# Fitting a minibinder to the helical face of an LprI-domain protein

How can a small protein cover hydrophobic patches that lie among charged and polar groups? Burying nonpolar surface is usually favorable, but polar groups stripped of water need new partners. The target here, a lysozyme inhibitor LprI N-terminal domain-containing protein from Pseudomonas, posed this problem across a mostly helical site.

Target sequence: MKRHAYALAIAAALSCGNSAFAMDQDALLFEQATMNAFKSCANKAVIAGTRIGDTGRFSDTDSCVAQALAQIEPVYQKALTSLQNNGTARRCLQTYYSNWLALIKSLPELQSKPPSSVLLTANGGERRLNQYWQFVVSAR

The starting design was a 65-residue minibinder that met the site with two helices and an N-terminal loop.

Starting sequence: SSWADGMTDKEKIRNIMAYAPLIAELEKRKKENEKKGKDSEKAKKENEALTELIKIVKELLAALK

Predicted structure:
């Protein structure tokens, strides 16, 4: 009983999980860096909407997005290189990155909307990015 | 409720770690507005928005349990 349960769980994890456990450190760093940067910049965008009448209220978000774009580009290239022997995973990574770029670049425009709308949009975007990341994981 | 449906533990933790400092910043701004704006219409409107937003974020956190 215990061995069959462990063997089935290990076999299932090894079928899907070997790809996950064998995921390159560069790809894991890329996922973490992109998600953390998006959540941080999204929080700034939410806060901007609460600063009624402040002419400088958008600068924190704009700076956060600019820094994230610059910081993530080299991390992306390393992650892409780490997948050079798996064309499907590379294509899935490129799709994830394209969606992350669209999402984080949307924050300067979104921050003029009600803070609750920014929060809802950011949550939906994060959920979508997680789905795209699972395609990267599954393709390995 | 439905926004948390199907979330992994990793997603839940990431959101908890993001929302805790957000709430702290919103509360800080609310206190700052109370100090400078007892008669300020701008500060009053900002605090109404901050109060509602804090409520929403706390509800989102509660849904992660």
């Amino acid at each position: 009983m215990k061995r069959h349960a462990y063997a089935l769980a290990i076999a299932a994890a090894l079928s899907c999980g070997n790809s996950a456990f064998a995921m390159d450190q560069d790809a894991l760093l890329f996922e973490q860096a992109t998600m953390n940067a998006f959540k941080s910049c999204a929080n700034k965008a939410v806060i901007a909407g609460t600063r009624i009448g402040d002419t400088g209220r958008f600068s924190d978000t704009d700076s956060c997005v600019a820094q994230a774009l610059a910081q993530i580009e080299p991390v992306y290239q390393k992650a892409l290189t780490s997948l050079q022997n798996n064309g499907t995973a590379r294509r899935c990574l490129q799709t994830y990155y394209s969606n992350w770029l669209a999402l984080i670049k949307s924050l300067p425009e979104l921050q003029s909307k009600p803070p609750s709308s920014v929060l809802l949009t950011a949550n939906g975007g994060e959920r979508r990015l997680n789905q795209y990341w699972q395609f990267v994981v599954s393709a390995r | 409720s439905s926004w948390a449906d199907g979330m992994t533990d990793k997603e839940k933790i990431r959101n908890i770690m993001a929302y805790a400092p957000l709430i702290a910043e919103l509360e800080k701004r609310k206190k700052e507005n109370e100090k400078k704006g007892k008669d300020s219409e701008k500060a009053k409107k900002e605090n109404e928005a901050l109060t509602e937003l804090i409520k929403i974020v706390k509800e989102l956190l509660a849904a992660l349990k």

In each round, a script made one substitution in the parent sequence, meaning the best design so far. The structures and binding effects are a model's presumably sensible guesses, and none was measured.

## Round 1: E to P at position 25

Proline replaced E25, which rested against the target's I47 from the binder's first helix. Predicted binding was far weaker, and the variant could not be placed on the target with confidence. Proline lacks the backbone NH that a helix needs for hydrogen bonding, so it probably disrupted this one.

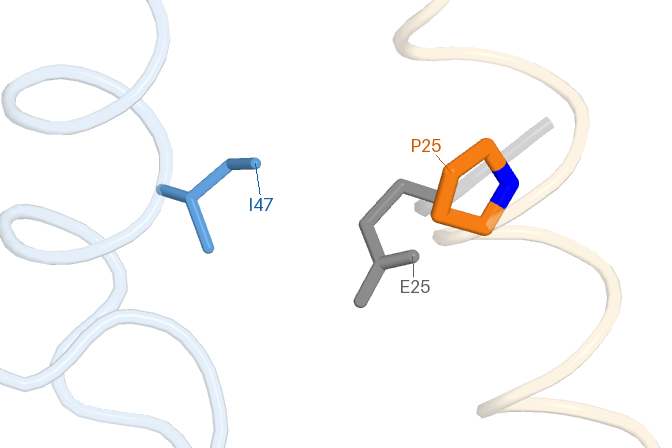
E to P at position 25 beside the target's I47, with the old side chain gray, the new one orange and the target blue. Each close-up shows one of several predicted models, with close polar atoms joined by dashes; the text counts only contacts that most of the models share.

## Round 2: R to L at position 29

The binder's R29 lay against the target's I47 and R51, bringing positive charges close together. With leucine there, the design came out ahead in the prediction and became the parent sequence. L29 only grazed the target's I47, T50, R51 and R57, suggesting that relief from repulsion mattered more than packing. Elsewhere, the binder's E46 gained a salt bridge to R51, although its K36 now brought another positive charge near that arginine.

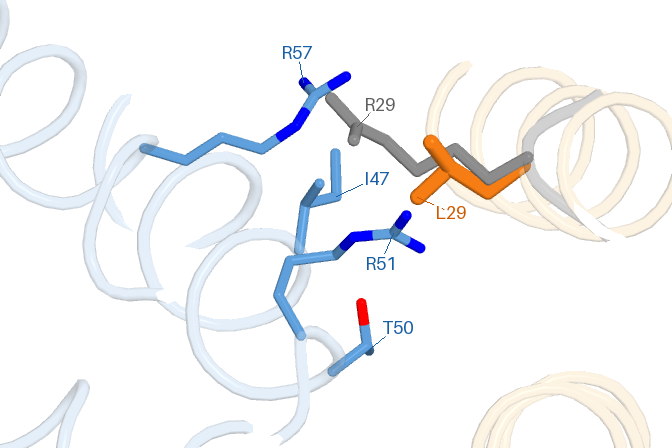
R to L at position 29, with the target's I47, T50, R51 and R57.

## Round 3: L to F at position 29

The new L29, in light contact with that same patch, was changed to phenylalanine. This made a poorer predicted binder, so leucine stayed. The ring sat more firmly against the target's I47, R51 and R57, and the contacts alone did not explain the loss.

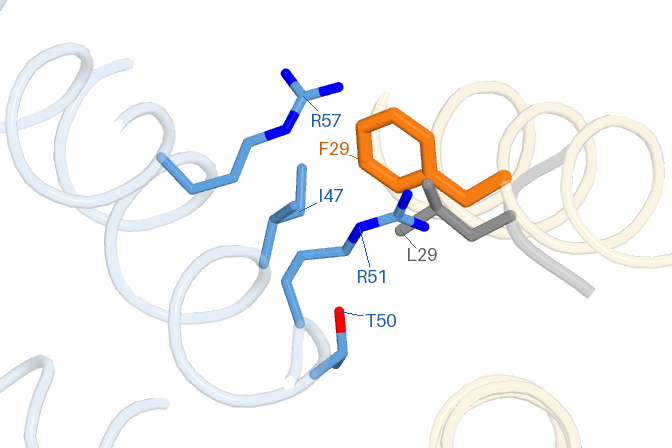
L to F at position 29, with the target's I47, T50, R51 and R57.

## Round 4: L to I at position 26

L26, which brushed the target's I47 and T50, was swapped for its isomer. The variant was predicted to bind more weakly. I26 made no consistent contact with the target, although the binder's A49 settled against T50. Isoleucine branches closer to the backbone, which may have suited this helical position less well.

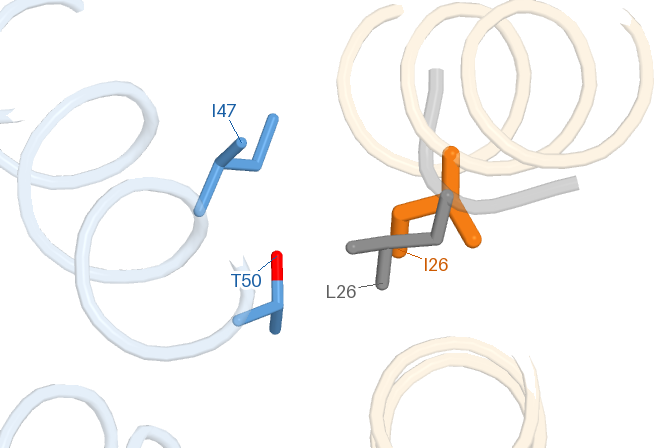
L to I at position 26, near the target's I47 and T50.

## Round 5: L to W at position 53

In the binder's second helix, L53 leaned on the target's V46 and P115. Tryptophan in its place came out far behind in the prediction. It kept those neighbors and reached the target's T50, V118 and L119, while the binder's M7 lost contact with the target's R127. The bulky ring may have kept the rest of the binder from seating properly.

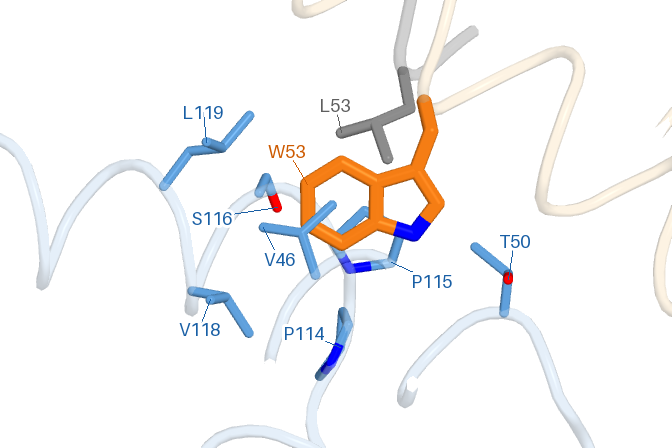
L to W at position 53, among target residues including V46, T50, P115 and L119.

## Round 6: E to D at position 11

Aspartate shortened the binder's E11, which touched and hydrogen-bonded to the target's N130. Predicted binding hardly changed, and the parent sequence was retained. D11 kept the hydrogen bond but lay near the target's like-charged E31. The binder's R14 gained a salt bridge to the target's E126 as M7 left R127, so gains and losses may have canceled.

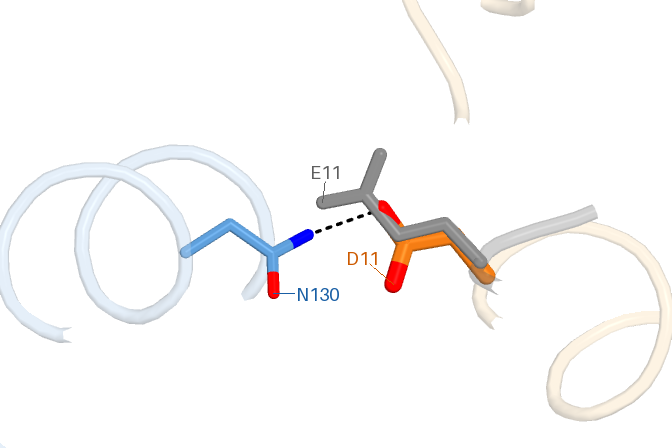
E to D at position 11, beside the target's N130.

## Round 7: M to E at position 7

Glutamate replaced M7, a binder loop residue lying against the target's R127. The result was a poorer predicted binder. E7 merely skimmed the target's Q134. The second helix gained packing on the target's L119 and N123, but hydrogen bonds from the binder's D5 backbone to R127 and its N15 to E126 disappeared. The added charge perhaps shifted the binder away from those polar partners.

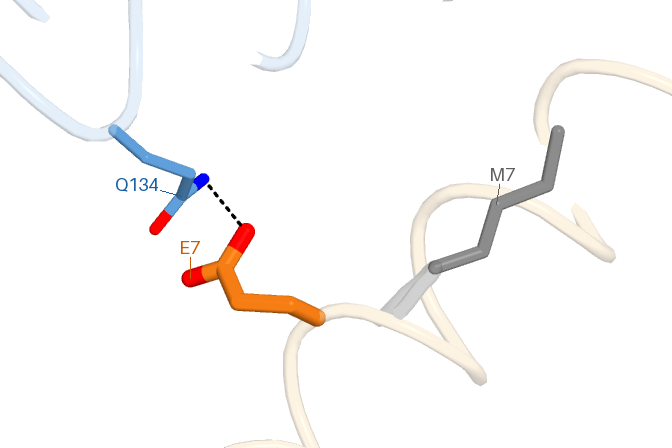
M to E at position 7 near the target's Q134, with the old binder laid onto the new pose.

## Round 8: A to D at position 18

The binder's A18 sat against the target's K39, its backbone hydrogen-bonded to the target's N43. With aspartate there, predicted binding was much weaker. D18 still touched K39 and hydrogen-bonded to N43, but formed no salt bridge. Partly burying an uncompensated charge was a plausible cost.

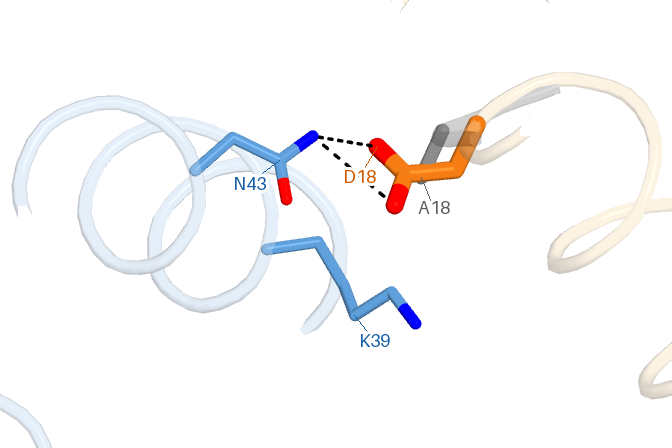
A to D at position 18, with the target's K39 and N43.

## Round 9: E to W at position 46

The binder's E46 lay along a target loop, forming a salt bridge with R51 and a hydrogen bond to the backbone of I52. The tryptophan variant fell behind in the prediction. W46 still touched both residues but made neither polar interaction, and packing alone apparently could not compensate.

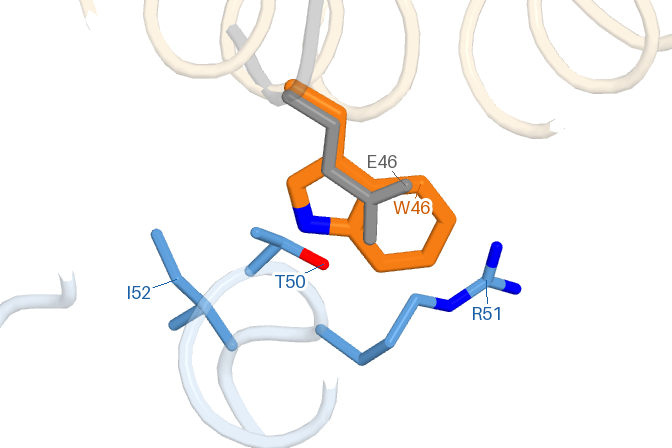
E to W at position 46, with the target's T50, R51 and I52.

## Round 10: K to M at position 45

Methionine took the place of K45, which only just reached the target's I52. The prediction was about level, so the substitution was not kept. M45 made fuller contact with I52, but this probably peripheral patch seemed to offer little reward.

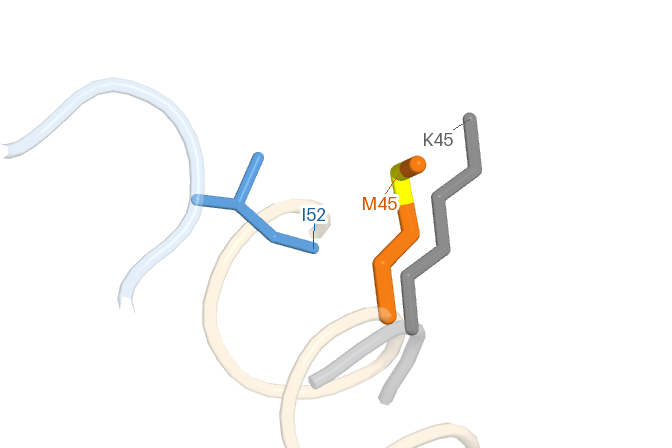
K to M at position 45, beside the target's I52.

## Round 11: L to A at position 53

The binder's L53, still against the target's V46 and P115, was trimmed to alanine. This design was predicted to bind more tightly and became the parent sequence, carrying L29 with it.

A53 touched only P115. In the first helix, however, L22 gained contact with the target's V46, L26 settled onto I47, and Y19 added a hydrogen bond to K39. A small side chain may have let the binder seat more closely, consistent with tryptophan's poor showing. M7 lost contact with R127 here too, so that loss alone was unlikely to explain round 5.

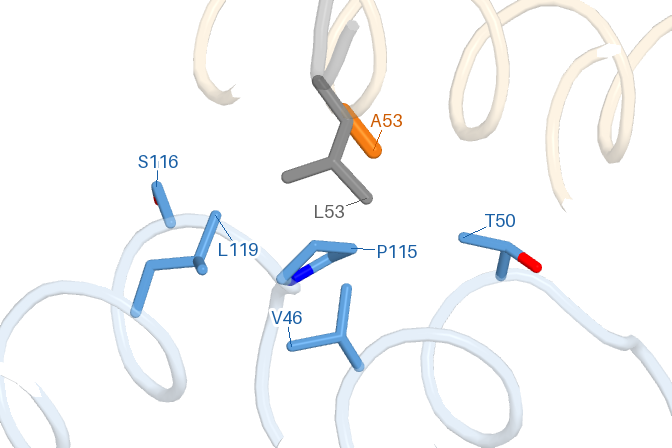
L to A at position 53, with the target's V46, T50, P115, S116 and L119.

## Round 12: L to A at position 22

The binder's L22, nestled among the target's N43, V46 and I47, was trimmed to alanine. This produced a far poorer predicted binder, with no reliable bound arrangement. A methyl group was probably too small to cover the hydrophobic patch that leucine had occupied.

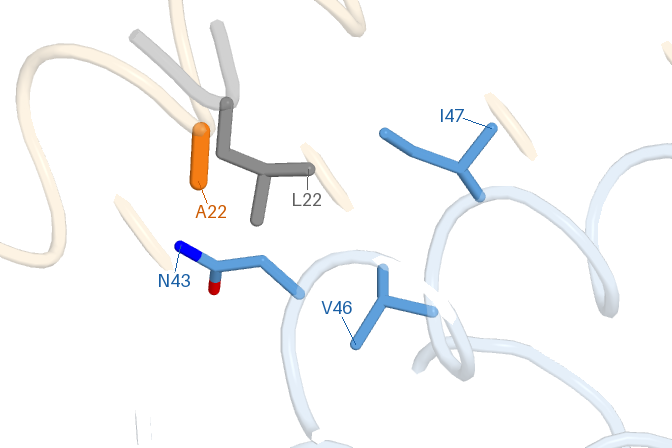
L to A at position 22, with the target's N43, V46 and I47.

## Round 13: A to L at position 49

Leucine replaced A49, a binder residue in contact with the target's T50. Predicted binding stayed much the same, and alanine remained. L49 also touched only T50, suggesting that there was room for a larger side chain but little for it to gain.

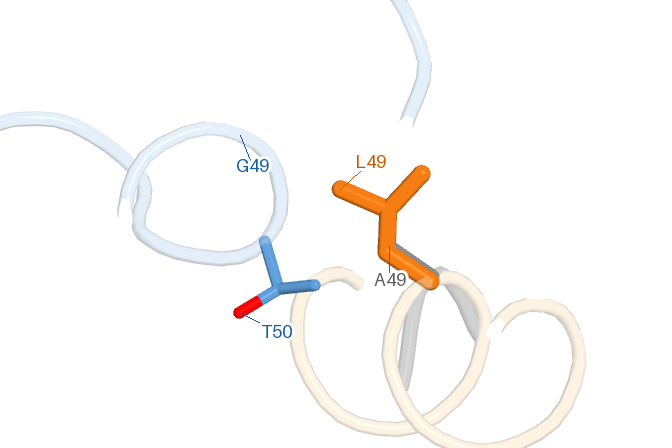
A to L at position 49, beside the target's G49 and T50.

## Round 14: E to Y at position 46

E46, with its salt bridge to the target's R51 and hydrogen bond to the I52 backbone, became tyrosine. The variant drew roughly level in the prediction and was not adopted. Y46 lay against the target's T50 and R51 and hydrogen-bonded to R51, a bond that tryptophan had not made. This may have offset losses that included the salt bridge from the binder's E25 to the target's R57.

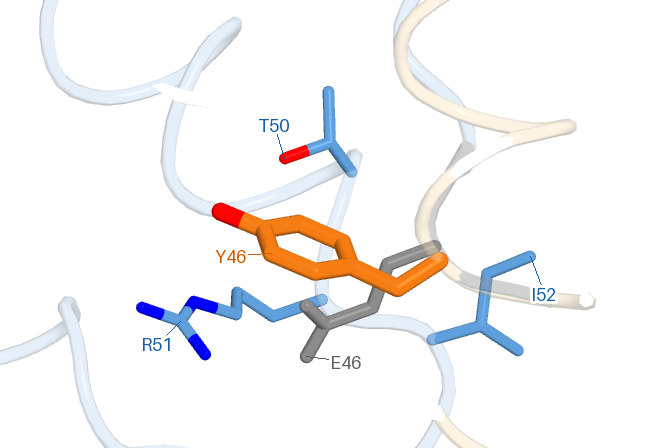
E to Y at position 46, with the target's T50, R51 and I52.

## Round 15: I to T at position 56

The binder's I56 rested on the target's S116 and L119. Threonine made little difference to predicted binding, so isoleucine stayed. T56 kept both neighbors, and the binder's E52 gained a hydrogen bond to S116 while its L29 lost contact with R57. Threonine's similar branching probably preserved enough of the fit.

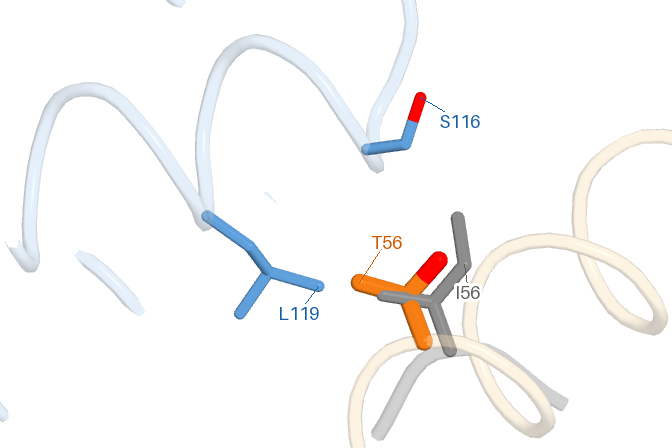
I to T at position 56, with the target's S116 and L119.

## Round 16: L to T at position 50

Threonine replaced the binder's L50, which touched the target's T50. Neither version came out clearly ahead in the prediction, and the parent sequence stood. The new side chain traded that packing for a hydrogen bond to the target's R51, while the binder's E25 and L29 lost their interactions with R57. The exchange appeared roughly even.

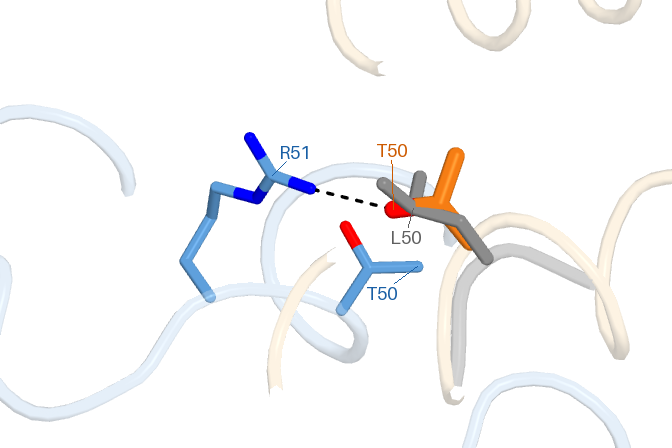
L to T at binder position 50, with the target's T50 and R51.

## Round 17: Y to L at position 19

The binder's Y19, hydrogen-bonded to the target's K39 and N123, was changed to leucine. The variant was predicted to bind far more weakly, and its position on the target was uncertain. Leucine has neither tyrosine's reach nor its hydroxyl, so it presumably could not bridge these polar residues.

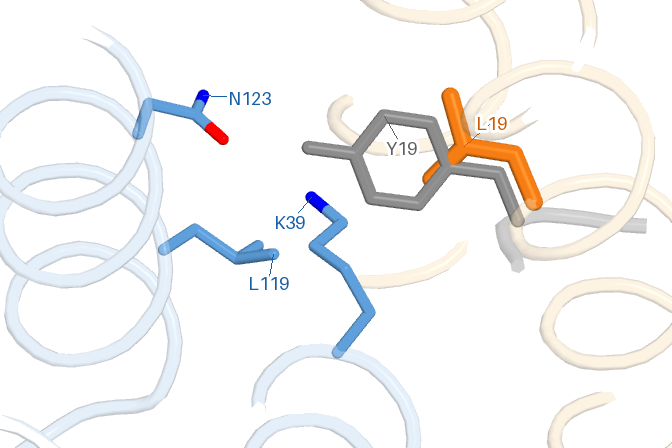
Y to L at position 19 near the target's K39, L119 and N123, with the variant laid onto the earlier design's pose.

## Round 18: A to S at position 18

Serine added a hydroxyl to A18, which touched the target's K39 and bonded through its backbone to N43. Predicted binding was essentially unchanged, and alanine was kept. S18 preserved both interactions and added a side-chain hydrogen bond to N43, though the binder's E25 and L29 parted from R57. Set beside aspartate, this suggested that the position tolerated polarity if the group was small and neutral.

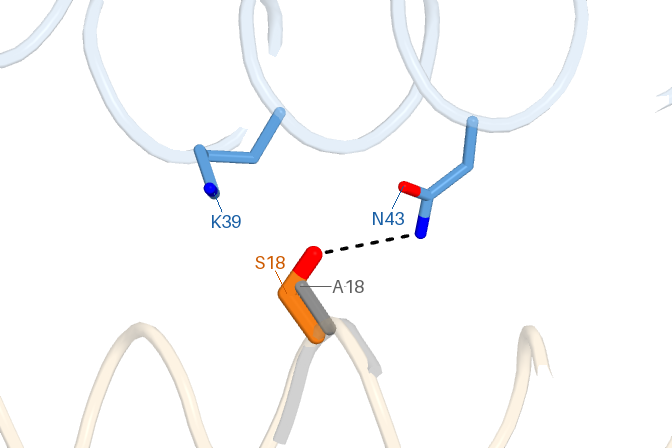
A to S at position 18, with the target's K39 and N43.

## Round 19: E to R at position 46

Arginine reversed the charge of E46, the binder's partner for the target's R51 and I52. The variant was about as good a predicted binder as the parent sequence, which stayed in place. R46 kept the hydrogen bond to the I52 backbone and found a salt bridge with the target's D54. That new partner may have balanced the loss of the R51 bridge and of some first-helix contacts with the target's I47 and R57.

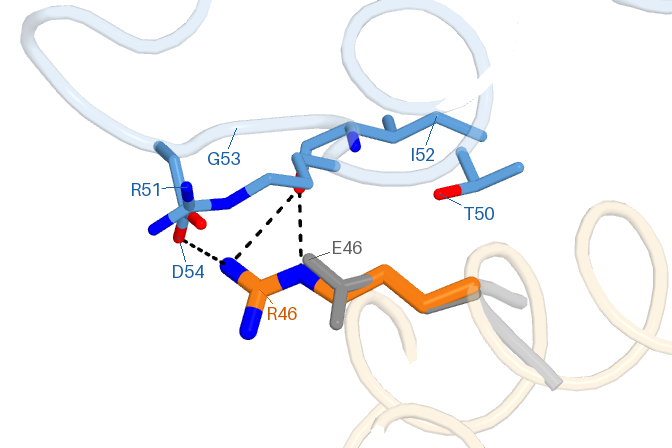
E to R at position 46, with the target's T50, R51, I52, G53 and D54.

## The final design

The best design came from round 11 and carried two substitutions, R to L at position 29 and L to A at position 53. Its predicted binding was far stronger than that of the starting design, and its interface was modelled with confidence.

Final sequence: SSWADGMTDKEKIRNIMAYAPLIAELEKLKKENEKKGKDSEKAKKENEALTEAIKIVKELLAALK

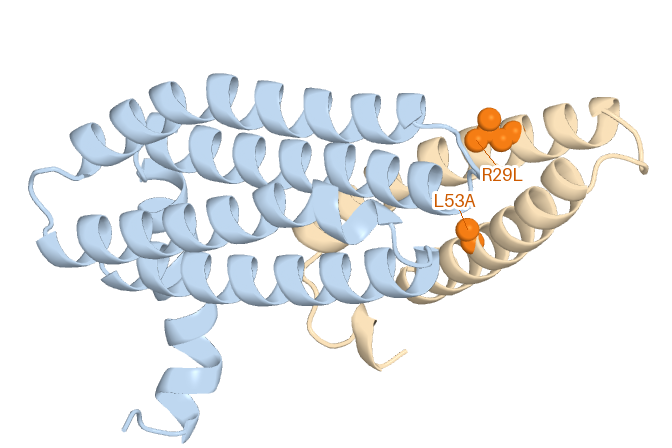
The whole final complex, with the target pale blue, the binder pale orange and the side chains that differ from the start as orange spheres.

## What this target wants from a binder

The predictions favored an interface anchored by the binder's first helix. Position 22 called for a leucine-sized hydrophobic group over the target's V46 and I47, and position 19 for a tyrosine reaching K39 and N123. Position 18 suited a small, neutral residue. The binder's K10, R14 and N15 supplied further polar contacts, though these were never varied.

Beside the target's R51 and R57, leucine was preferred at binder position 29 over arginine or phenylalanine. On the second helix, the predictions favored alanine at 53 and a side chain at 46 that hydrogen-bonded to the target loop, whatever its charge. Binder positions 11, 45, 49, 50 and 56 each tolerated the one alternative tried.

The predictions argued most strongly against proline at 25, aspartate at 18, tryptophan at 53, and shortening L22 or Y19. They also disfavored glutamate at 7 and isoleucine at 26. Extra contact from a larger side chain was a poor guide on this surface, where both predicted gains came from making a residue smaller.